Nanobody substitutions against a CheW-like domain-containing protein from Deinococci

Target sequence (possibly one domain of the protein): MDAIRGEATVAGRRGVLVADERVGLVWEAAVAVGEFKELVEHCGLGNLLEVSDSSGSYRAMARRWWVLPLGDEMLVRIALERVMAA

Starting nanobody: QVQLQESGGGLVQAGGSLRLSCAASGRTFGINLMGWYRQAPGKERELVATITDNGYADYADSVRGRFTIARDNAKNTVYLQMNSLNPEDTAVYYCNAFRAYEGTPGYDDYWGQGTQVTVSS

Modelled complex:
Amino acid sequence: MDAIRGEATVAGRRGVLVADERVGLVWEAAVAVGEFKELVEHCGLGNLLEVSDSSGSYRAMARRWWVLPLGDEMLVRIALERVMAA
Amino acid sequence: QVQLQESGGGLVQAGGSLRLSCAASGRTFGINLMGWYRQAPGKERELVATITDNGYADYADSVRGRFTIARDNAKNTVYLQMNSLNPEDTAVYYCNAFRAYEGTPGYDDYWGQGTQVTVSS
Repeated sequence: MDAIRGEATVAGRRGVLVADERVGLVWEAAVAVGEFKELVEHCGLGNLLEVSDSSGSYRAMARRWWVLPLGDEMLVRIALERVMAA
Repeated sequence: QVQLQESGGGLVQAGGSLRLSCAASGRTFGINLMGWYRQAPGKERELVATITDNGYADYADSVRGRFTIARDNAKNTVYLQMNSLNPEDTAVYYCNAFRAYEGTPGYDDYWGQGTQVTVSS
């Protein structure tokens, strides 16, 4: 069962966490076209991401992502895998 | 595996116009964004304009209303029409092409060699 878990910040950007039954924890955000490249570079393979949600702050890595144009914004979905503190 | 070839730079009087071109060749499928950045001496490189593969453009506030970006997907070419130029626009202008892979969290970031734009007062 997919469920919205609530607001979460990843890489300093507001978005929503969704618990996807097939993929796990997914962060979704609509970002301005001019900010899209920086977000993708920050969240790239191997980078540790600071995640803040209602449970607090933790670190994660992107496992997969999907990018869709949405008018003047880009919808980014990132499957996150939580990583123990470094 | 993507090469970017810039053209159209040069010297122009304040108030004048220039049109920059950037042709992409190689493995161009899946490029999400093309755009222009600029770097003046002693300053950080800054975004000027970007355009998505479906034609949606965004601009830095300092150039909005004066510059227009356009993309010809059939030619894999992006253009920057620069009008009402002032000396503050003097910089090396770099073409950029950016591809975020679907699925795998990876990306490609390609840069041209730059073209000088000089606006004299």

The site combined a target helix bearing Val33, Phe36, Lys37, Val40 and Glu41, a strand bearing Trp65, Trp66 and Val67, and nearby loops. The starting nanobody's CDR3 spanned helix and strand, while CDR1 met target Phe36 and CDR2 reached target Val33, Gly34, Gly71 and Asp72.

Nothing was measured; all structures and outcomes here were computed predictions. Numbering is sequential along each chain, with no antibody scheme, and residues below are the binder's unless marked as the target's. Each round started from the parent, the best design up to that point.

In round 1, Pro105Leu in CDR3 rendered the binder more potent in predicted binding and was kept. Proline had rested against target Ala62, Arg63 and Trp65, with a main-chain hydrogen bond to target Leu45. Leucine lost that bond but kept the packing and extended it to target Leu45 and Arg64, suggesting that a longer hydrophobic side chain filled this patch better.

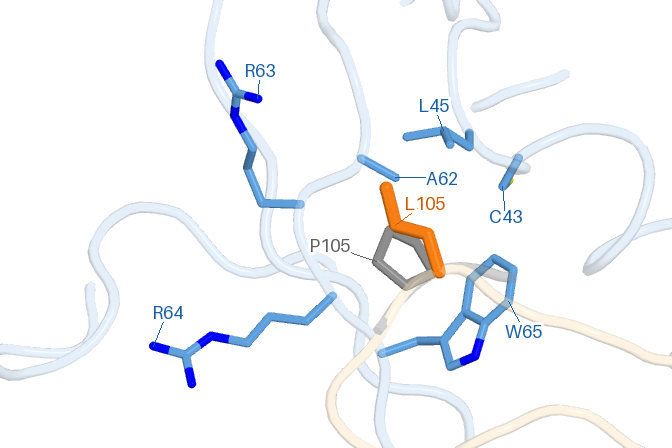
Pro105Leu, with the old side chain gray, the new one orange, and target Cys43, Leu45 and Ala62 to Trp65 blue. In every panel, a dashed line is a polar contact in that particular model; the discussion ignores those that don't recur across predictions.

Against the parent, Ala100Val in CDR3 likely won on binding in round 2 and was carried forward. Alanine had touched target Phe36 and Val40, and valine also reached target Val67, so its extra methyl groups probably helped bridge the nonpolar faces of helix and strand. Tyr107 gained target Gly44, while Asn32 lost target Phe36 and Leu105 lost target Leu45.

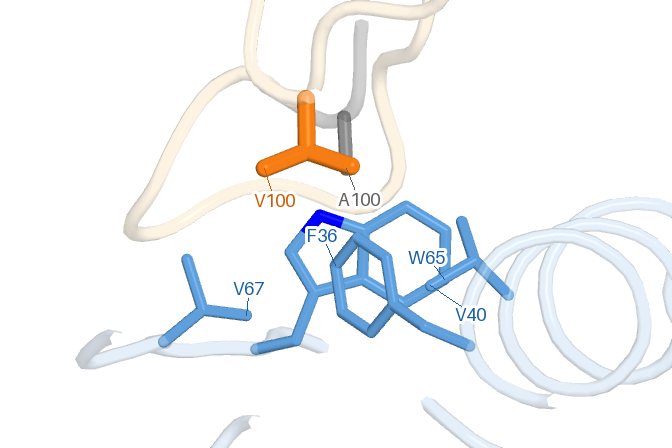
Ala100Val among target Phe36, Val40, Trp65 and Val67.

Predicted affinity for round 3, Gly106Ser in CDR3, showed an improvement over the parent, and the serine stayed. Both residues only grazed target Trp65. Leu105 gained target Gly44 and Leu45, Tyr107 left target Gly44, and the Thr104 backbone lost a hydrogen bond to target Trp65. Serine's own contacts did not explain the gain, though it may have steadied the loop.

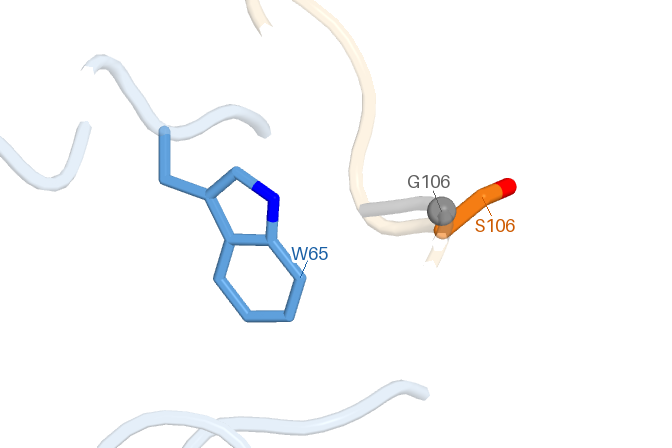
Gly106Ser beside target Trp65.

For round 4, Gly103Leu in CDR3, the computed call was far worse, and glycine stayed. Its main chain had been hydrogen-bonded to that of target Trp65, whereas the variant could not be placed reliably on the target. Glycine can adopt backbone angles that are costly for other residues, and the loop may have depended on this.

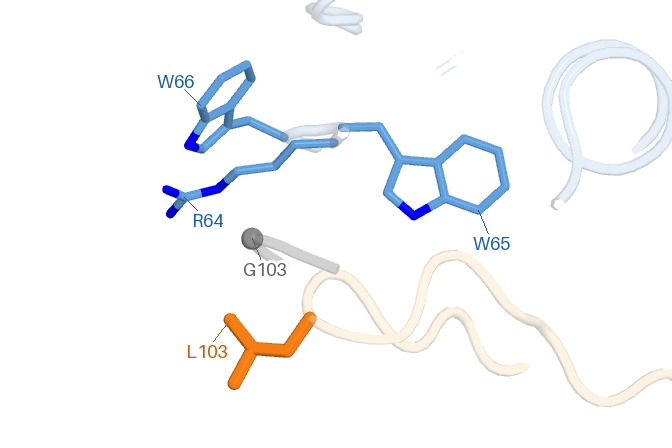
Gly103Leu with target Arg64, Trp65 and Trp66.

In round 5, Glu102Met in CDR3 left predicted binding neither stronger nor weaker and was not kept. Glutamate had lain against target Trp66 and hydrogen-bonded to the backbone of target Val67. Methionine packed against both, perhaps making up for the lost bond with nonpolar contact. Tyr107 gained target Gly44, and Leu105 lost target Leu45.

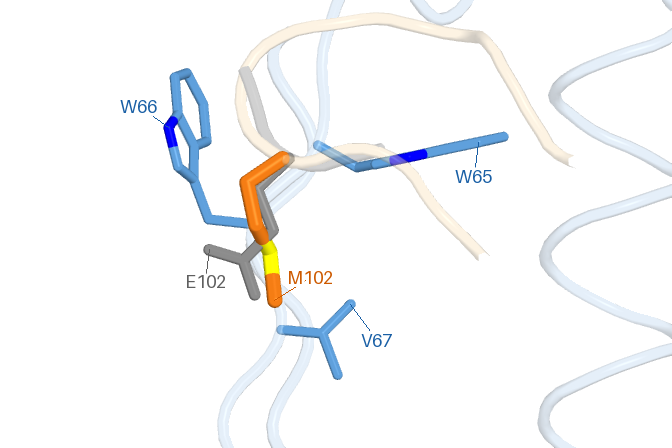
Glu102Met with target Trp65, Trp66 and Val67.

Tyr101Phe in CDR3 likely tied with the parent on binding in round 6, so tyrosine remained. Either residue hydrogen-bonded to target Trp65 through its own backbone, which suggested that the tyrosine hydroxyl was dispensable. Thr104 regained its backbone hydrogen bond to the same tryptophan without evident benefit.

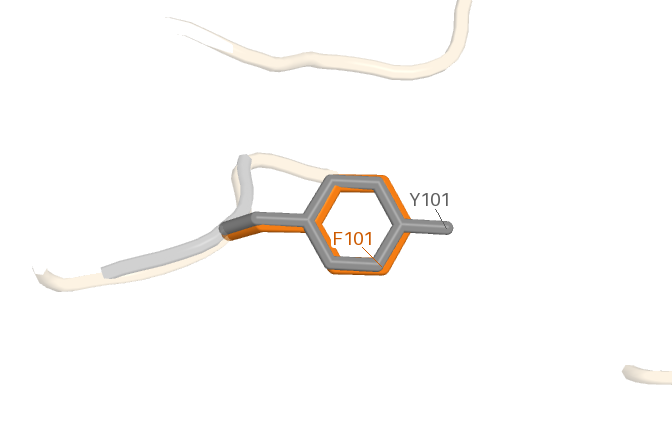
Tyr101Phe, with no target residue close enough to draw.

Round 7 paired Asn54Leu in CDR2 with Glu102Gln in CDR3, and predicted affinity improved on the parent, so both were kept. Position 54 only brushed target Pro69 before and after. Glutamine, like glutamate, lay against target Trp66 and hydrogen-bonded to the backbone of target Val67. A neutral amide may cost less to bury than a carboxylate, but the unchanged contacts did not explain the gain, and neither substitution could be credited alone.

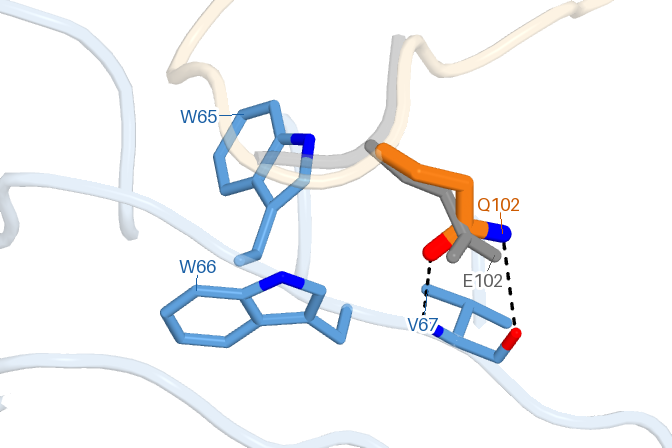
Glu102Gln with target Trp65, Trp66 and Val67.

The prediction for round 8, Gly103Ala in CDR3, was far worse, and the parent stood. Alanine lost the main-chain hydrogen bond with target Trp65 and formed no lasting contact in its place, while Val100 shifted from target Val67 to target Trp65. That one methyl group cost so much pointed to a backbone shape suited to glycine.

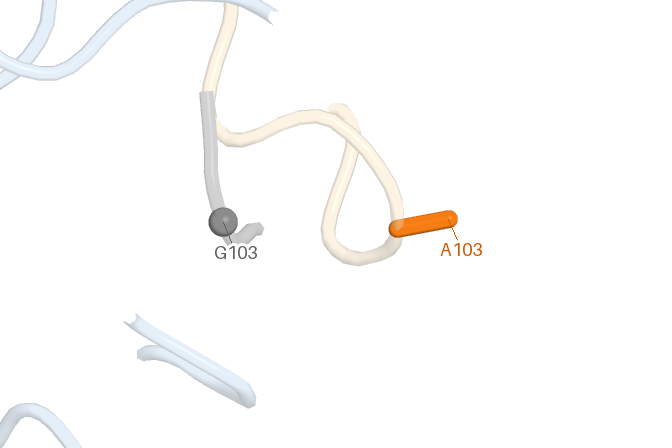
Gly103Ala, with the old binder laid onto the new pose and no target residue near enough to draw.

In round 9, Tyr56Trp in CDR2 made the binder neither more nor less potent in the model and was dropped. Both rings leaned on target Gly71 and Asp72, so the larger one apparently found nothing more on that loop. Phe98 gained target Glu41, Tyr107 gained target Gly44, and Leu105 lost target Leu45.

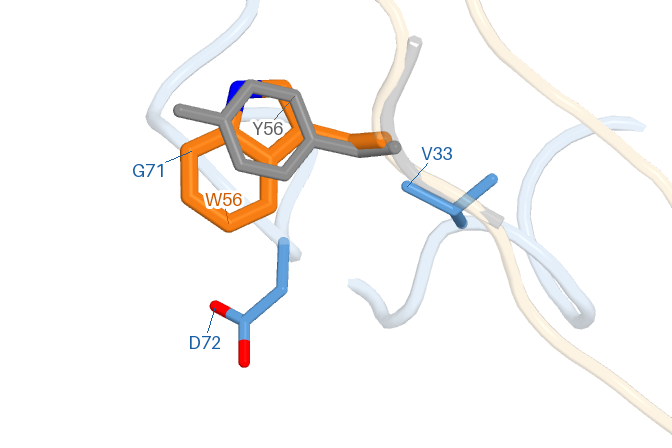
Tyr56Trp with target Val33, Gly71 and Asp72.

Against the parent, Tyr101Trp in CDR3 likely tied on binding in round 10 and was not adopted. Its backbone hydrogen bond to target Trp65 persisted, again suggesting that the choice of ring mattered little. Leu54, Phe98 and Val100 picked up target Pro69, Glu41 and Trp65 respectively, while Leu105 lost target Leu45.

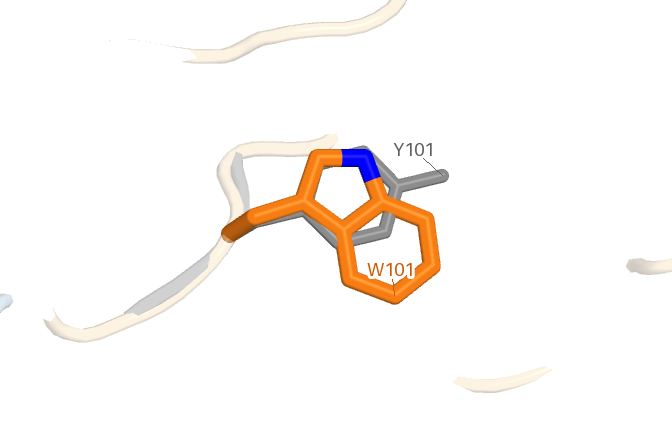
Tyr101Trp, with no target residue within drawing range.

Predicted affinity for round 11, Asp58Pro in CDR2, declined steeply from the parent, and the substitution was discarded. Aspartate had sat against target Val33 and Gly34, hydrogen-bonding to the latter's backbone. The variant took a different pose, with proline against target Leu70. Proline restricts the backbone and lacks an amide hydrogen, so it may have distorted this part of the nanobody.

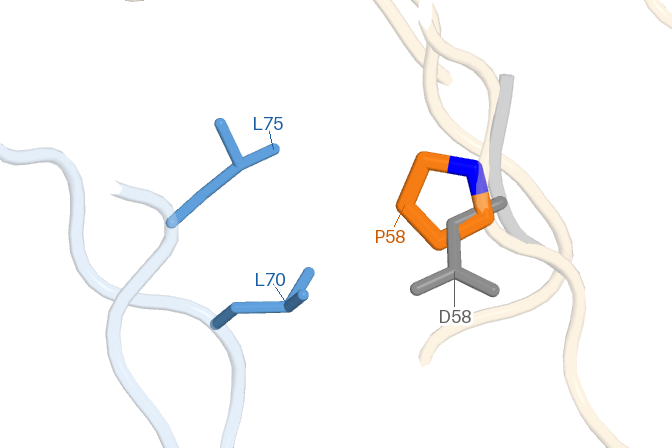
Asp58Pro with target Leu70 and Leu75, the old binder laid onto the new pose.

For round 12, Gly103Glu in CDR3, the computed call was worse, and glycine was retained. Glutamate preserved the main-chain bond with target Trp65 and added contact with target Trp66. Phe98 gained target Glu41, Tyr107 gained target Gly44, and Leu105 traded target Leu45 for target Arg64. The added packing presumably did not repay the conformational cost of replacing glycine.

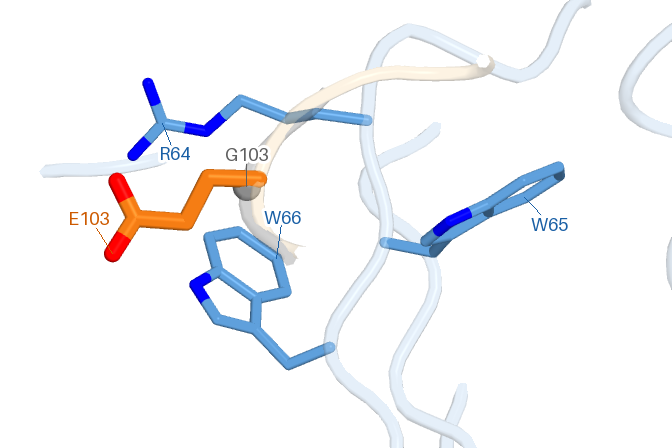
Gly103Glu with target Arg64, Trp65 and Trp66.

In round 13, Thr50Ile in CDR2 rendered the binder less potent in predicted binding and was rejected. Both side chains touched target Val33, but with isoleucine present Asp58 no longer did, and Val100 gained target Trp65. The larger side chain may have crowded this spot, or the threonine hydroxyl may have been missed; the contacts did not settle it.

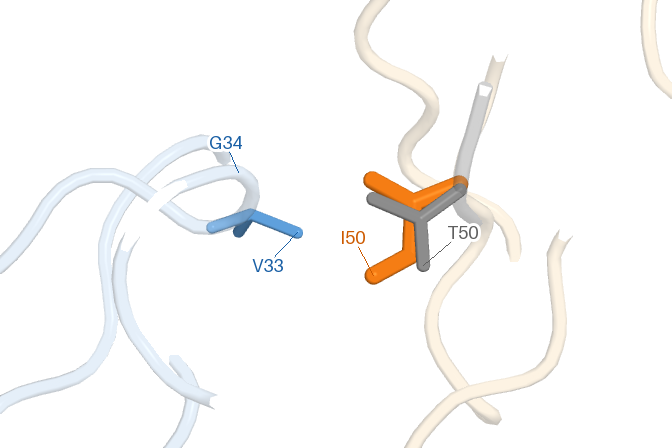
Thr50Ile with target Val33 and Gly34.

Round 14 combined the CDR3 reversions Leu105Pro and Ser106Gly, which likely lost heavily to the parent on binding and were not kept. Leucine had covered target Gly44, Leu45, Ala62, Arg63 and Trp65, whereas proline held only target Arg63. Position 106 still skimmed target Trp65. Val100 lost target Val67 and Thr104 lost its bond to the main chain of target Trp65, though Phe98 gained target Glu41. The loss agreed with rounds 1 and 3 but could not be divided between the substitutions.

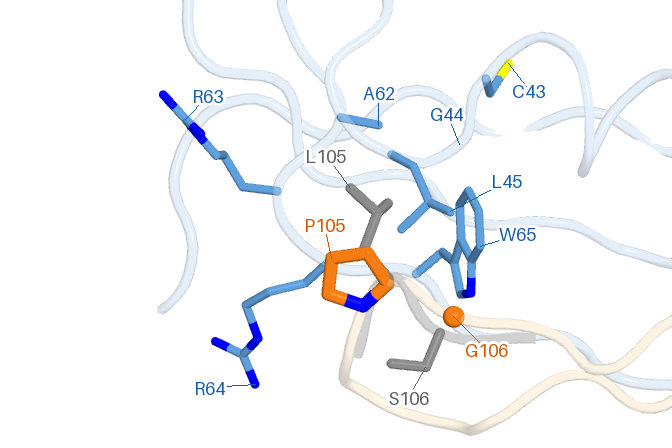
Leu105Pro and Ser106Gly with target Cys43 to Leu45 and Ala62 to Trp65.

Predicted affinity for round 15, Asp58Ala in CDR2, showed no real departure from the parent, which was retained. Alanine still touched target Val33 but gave up both the packing and the hydrogen bond at target Gly34. These therefore seemed dispensable, which favored a backbone explanation for the earlier proline result.

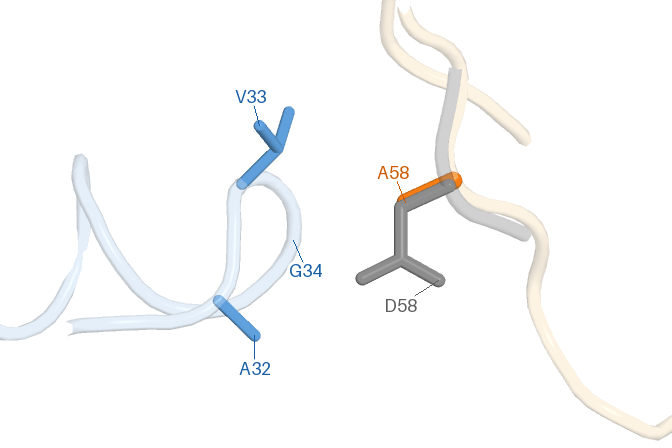
Asp58Ala with target Ala32, Val33 and Gly34.

The prediction for round 16, Gly103Gln with Ser106Gly in CDR3, was worse, and neither was carried forward. Glutamine kept the main-chain bond with target Trp65 and reached target Trp66, while position 106 remained at the fringe of target Trp65. Val100 exchanged target Val67 for target Trp65, Phe98 gained target Glu41, and Leu105 gained target Arg64. Either substitution could have contributed to the decline.

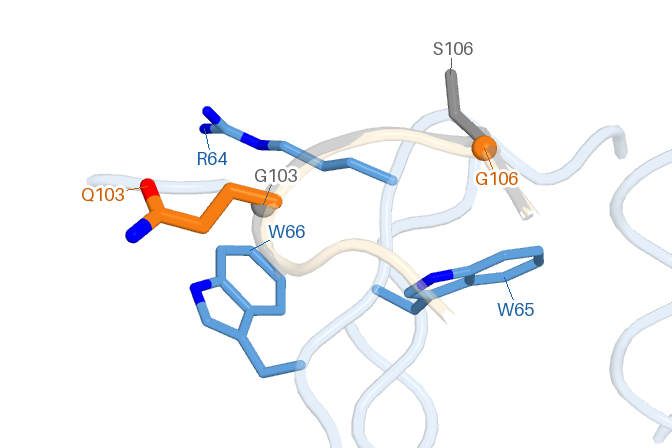
Gly103Gln and Ser106Gly with target Arg64, Trp65 and Trp66.

In round 17, Asn96Gln at the base of CDR3 made predicted binding far weaker and was discarded. Asparagine had rested against target Lys37, and the variant yielded no trustworthy pose. One extra methylene may have been too much beside that lysine, which also contacted Phe98 and Asp109, but there were no new contacts to confirm this.

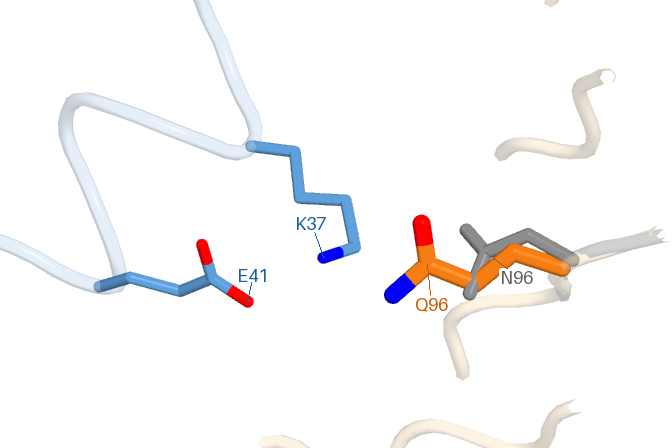
Asn96Gln with target Lys37 and Glu41, the variant laid onto the parent's pose.

Against the parent, Gly103Asn in CDR3 likely lost on binding by a wide margin in round 18 and was rejected. Where glycine had bonded to the main chain of target Trp65, the variant had no dependable placement at all. Asparagine can often mimic glycine's unusual backbone angles, but apparently could not stand in for it here.

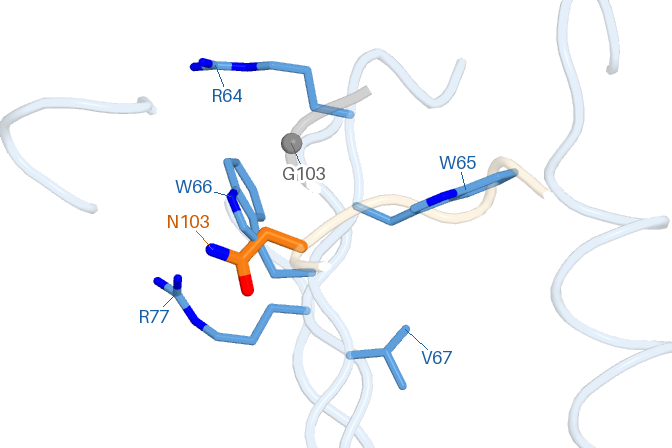
Gly103Asn with target Arg64 to Val67 and Arg77, the variant laid onto the parent's pose.

The best design overall came from round 7 and was predicted, with a confident interface, to bind far better than the start. It carried Asn54Leu, Ala100Val, Glu102Gln, Pro105Leu and Gly106Ser.

Final nanobody: QVQLQESGGGLVQAGGSLRLSCAASGRTFGINLMGWYRQAPGKERELVATITDLGYADYADSVRGRFTIARDNAKNTVYLQMNSLNPEDTAVYYCNAFRVYQGTLSYDDYWGQGTQVTVSS

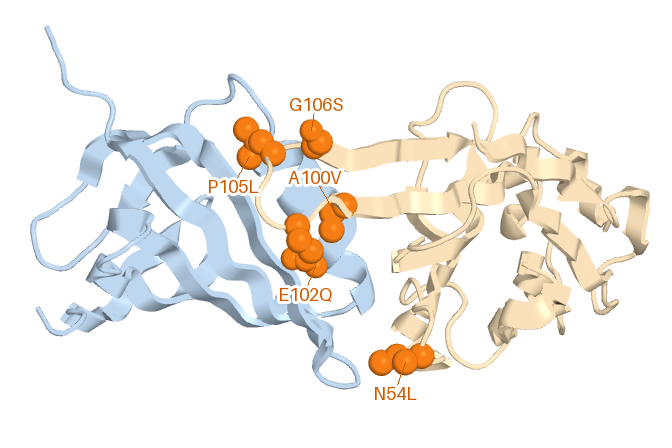
The final complex, with the target pale blue, the binder pale orange and the side chains that differ from the start as orange spheres.

The predictions favored a CDR3 that hydrogen-bonded to target Trp65 through the backbone at 101, 103 and 104, with hydrophobic side chains on either side. Valine suited 100, against target Phe36, Val40 and Val67, and leucine suited 105, between target Leu45 and Trp65. Serine was preferred to glycine at 106, and Gln102 was favored together with Leu54. Phe98 and Tyr107 covered the target helix and Asp109 formed a salt bridge with target Lys37, though none of these was varied.

The predictions tolerated other aromatic rings at 101, tryptophan at 56, alanine at 58 and methionine in place of glutamate at 102. They disfavored proline at 58, enlarging the small polar Asn96 to glutamine or Thr50 to isoleucine, and every replacement tried for Gly103, even those that added contact with the target.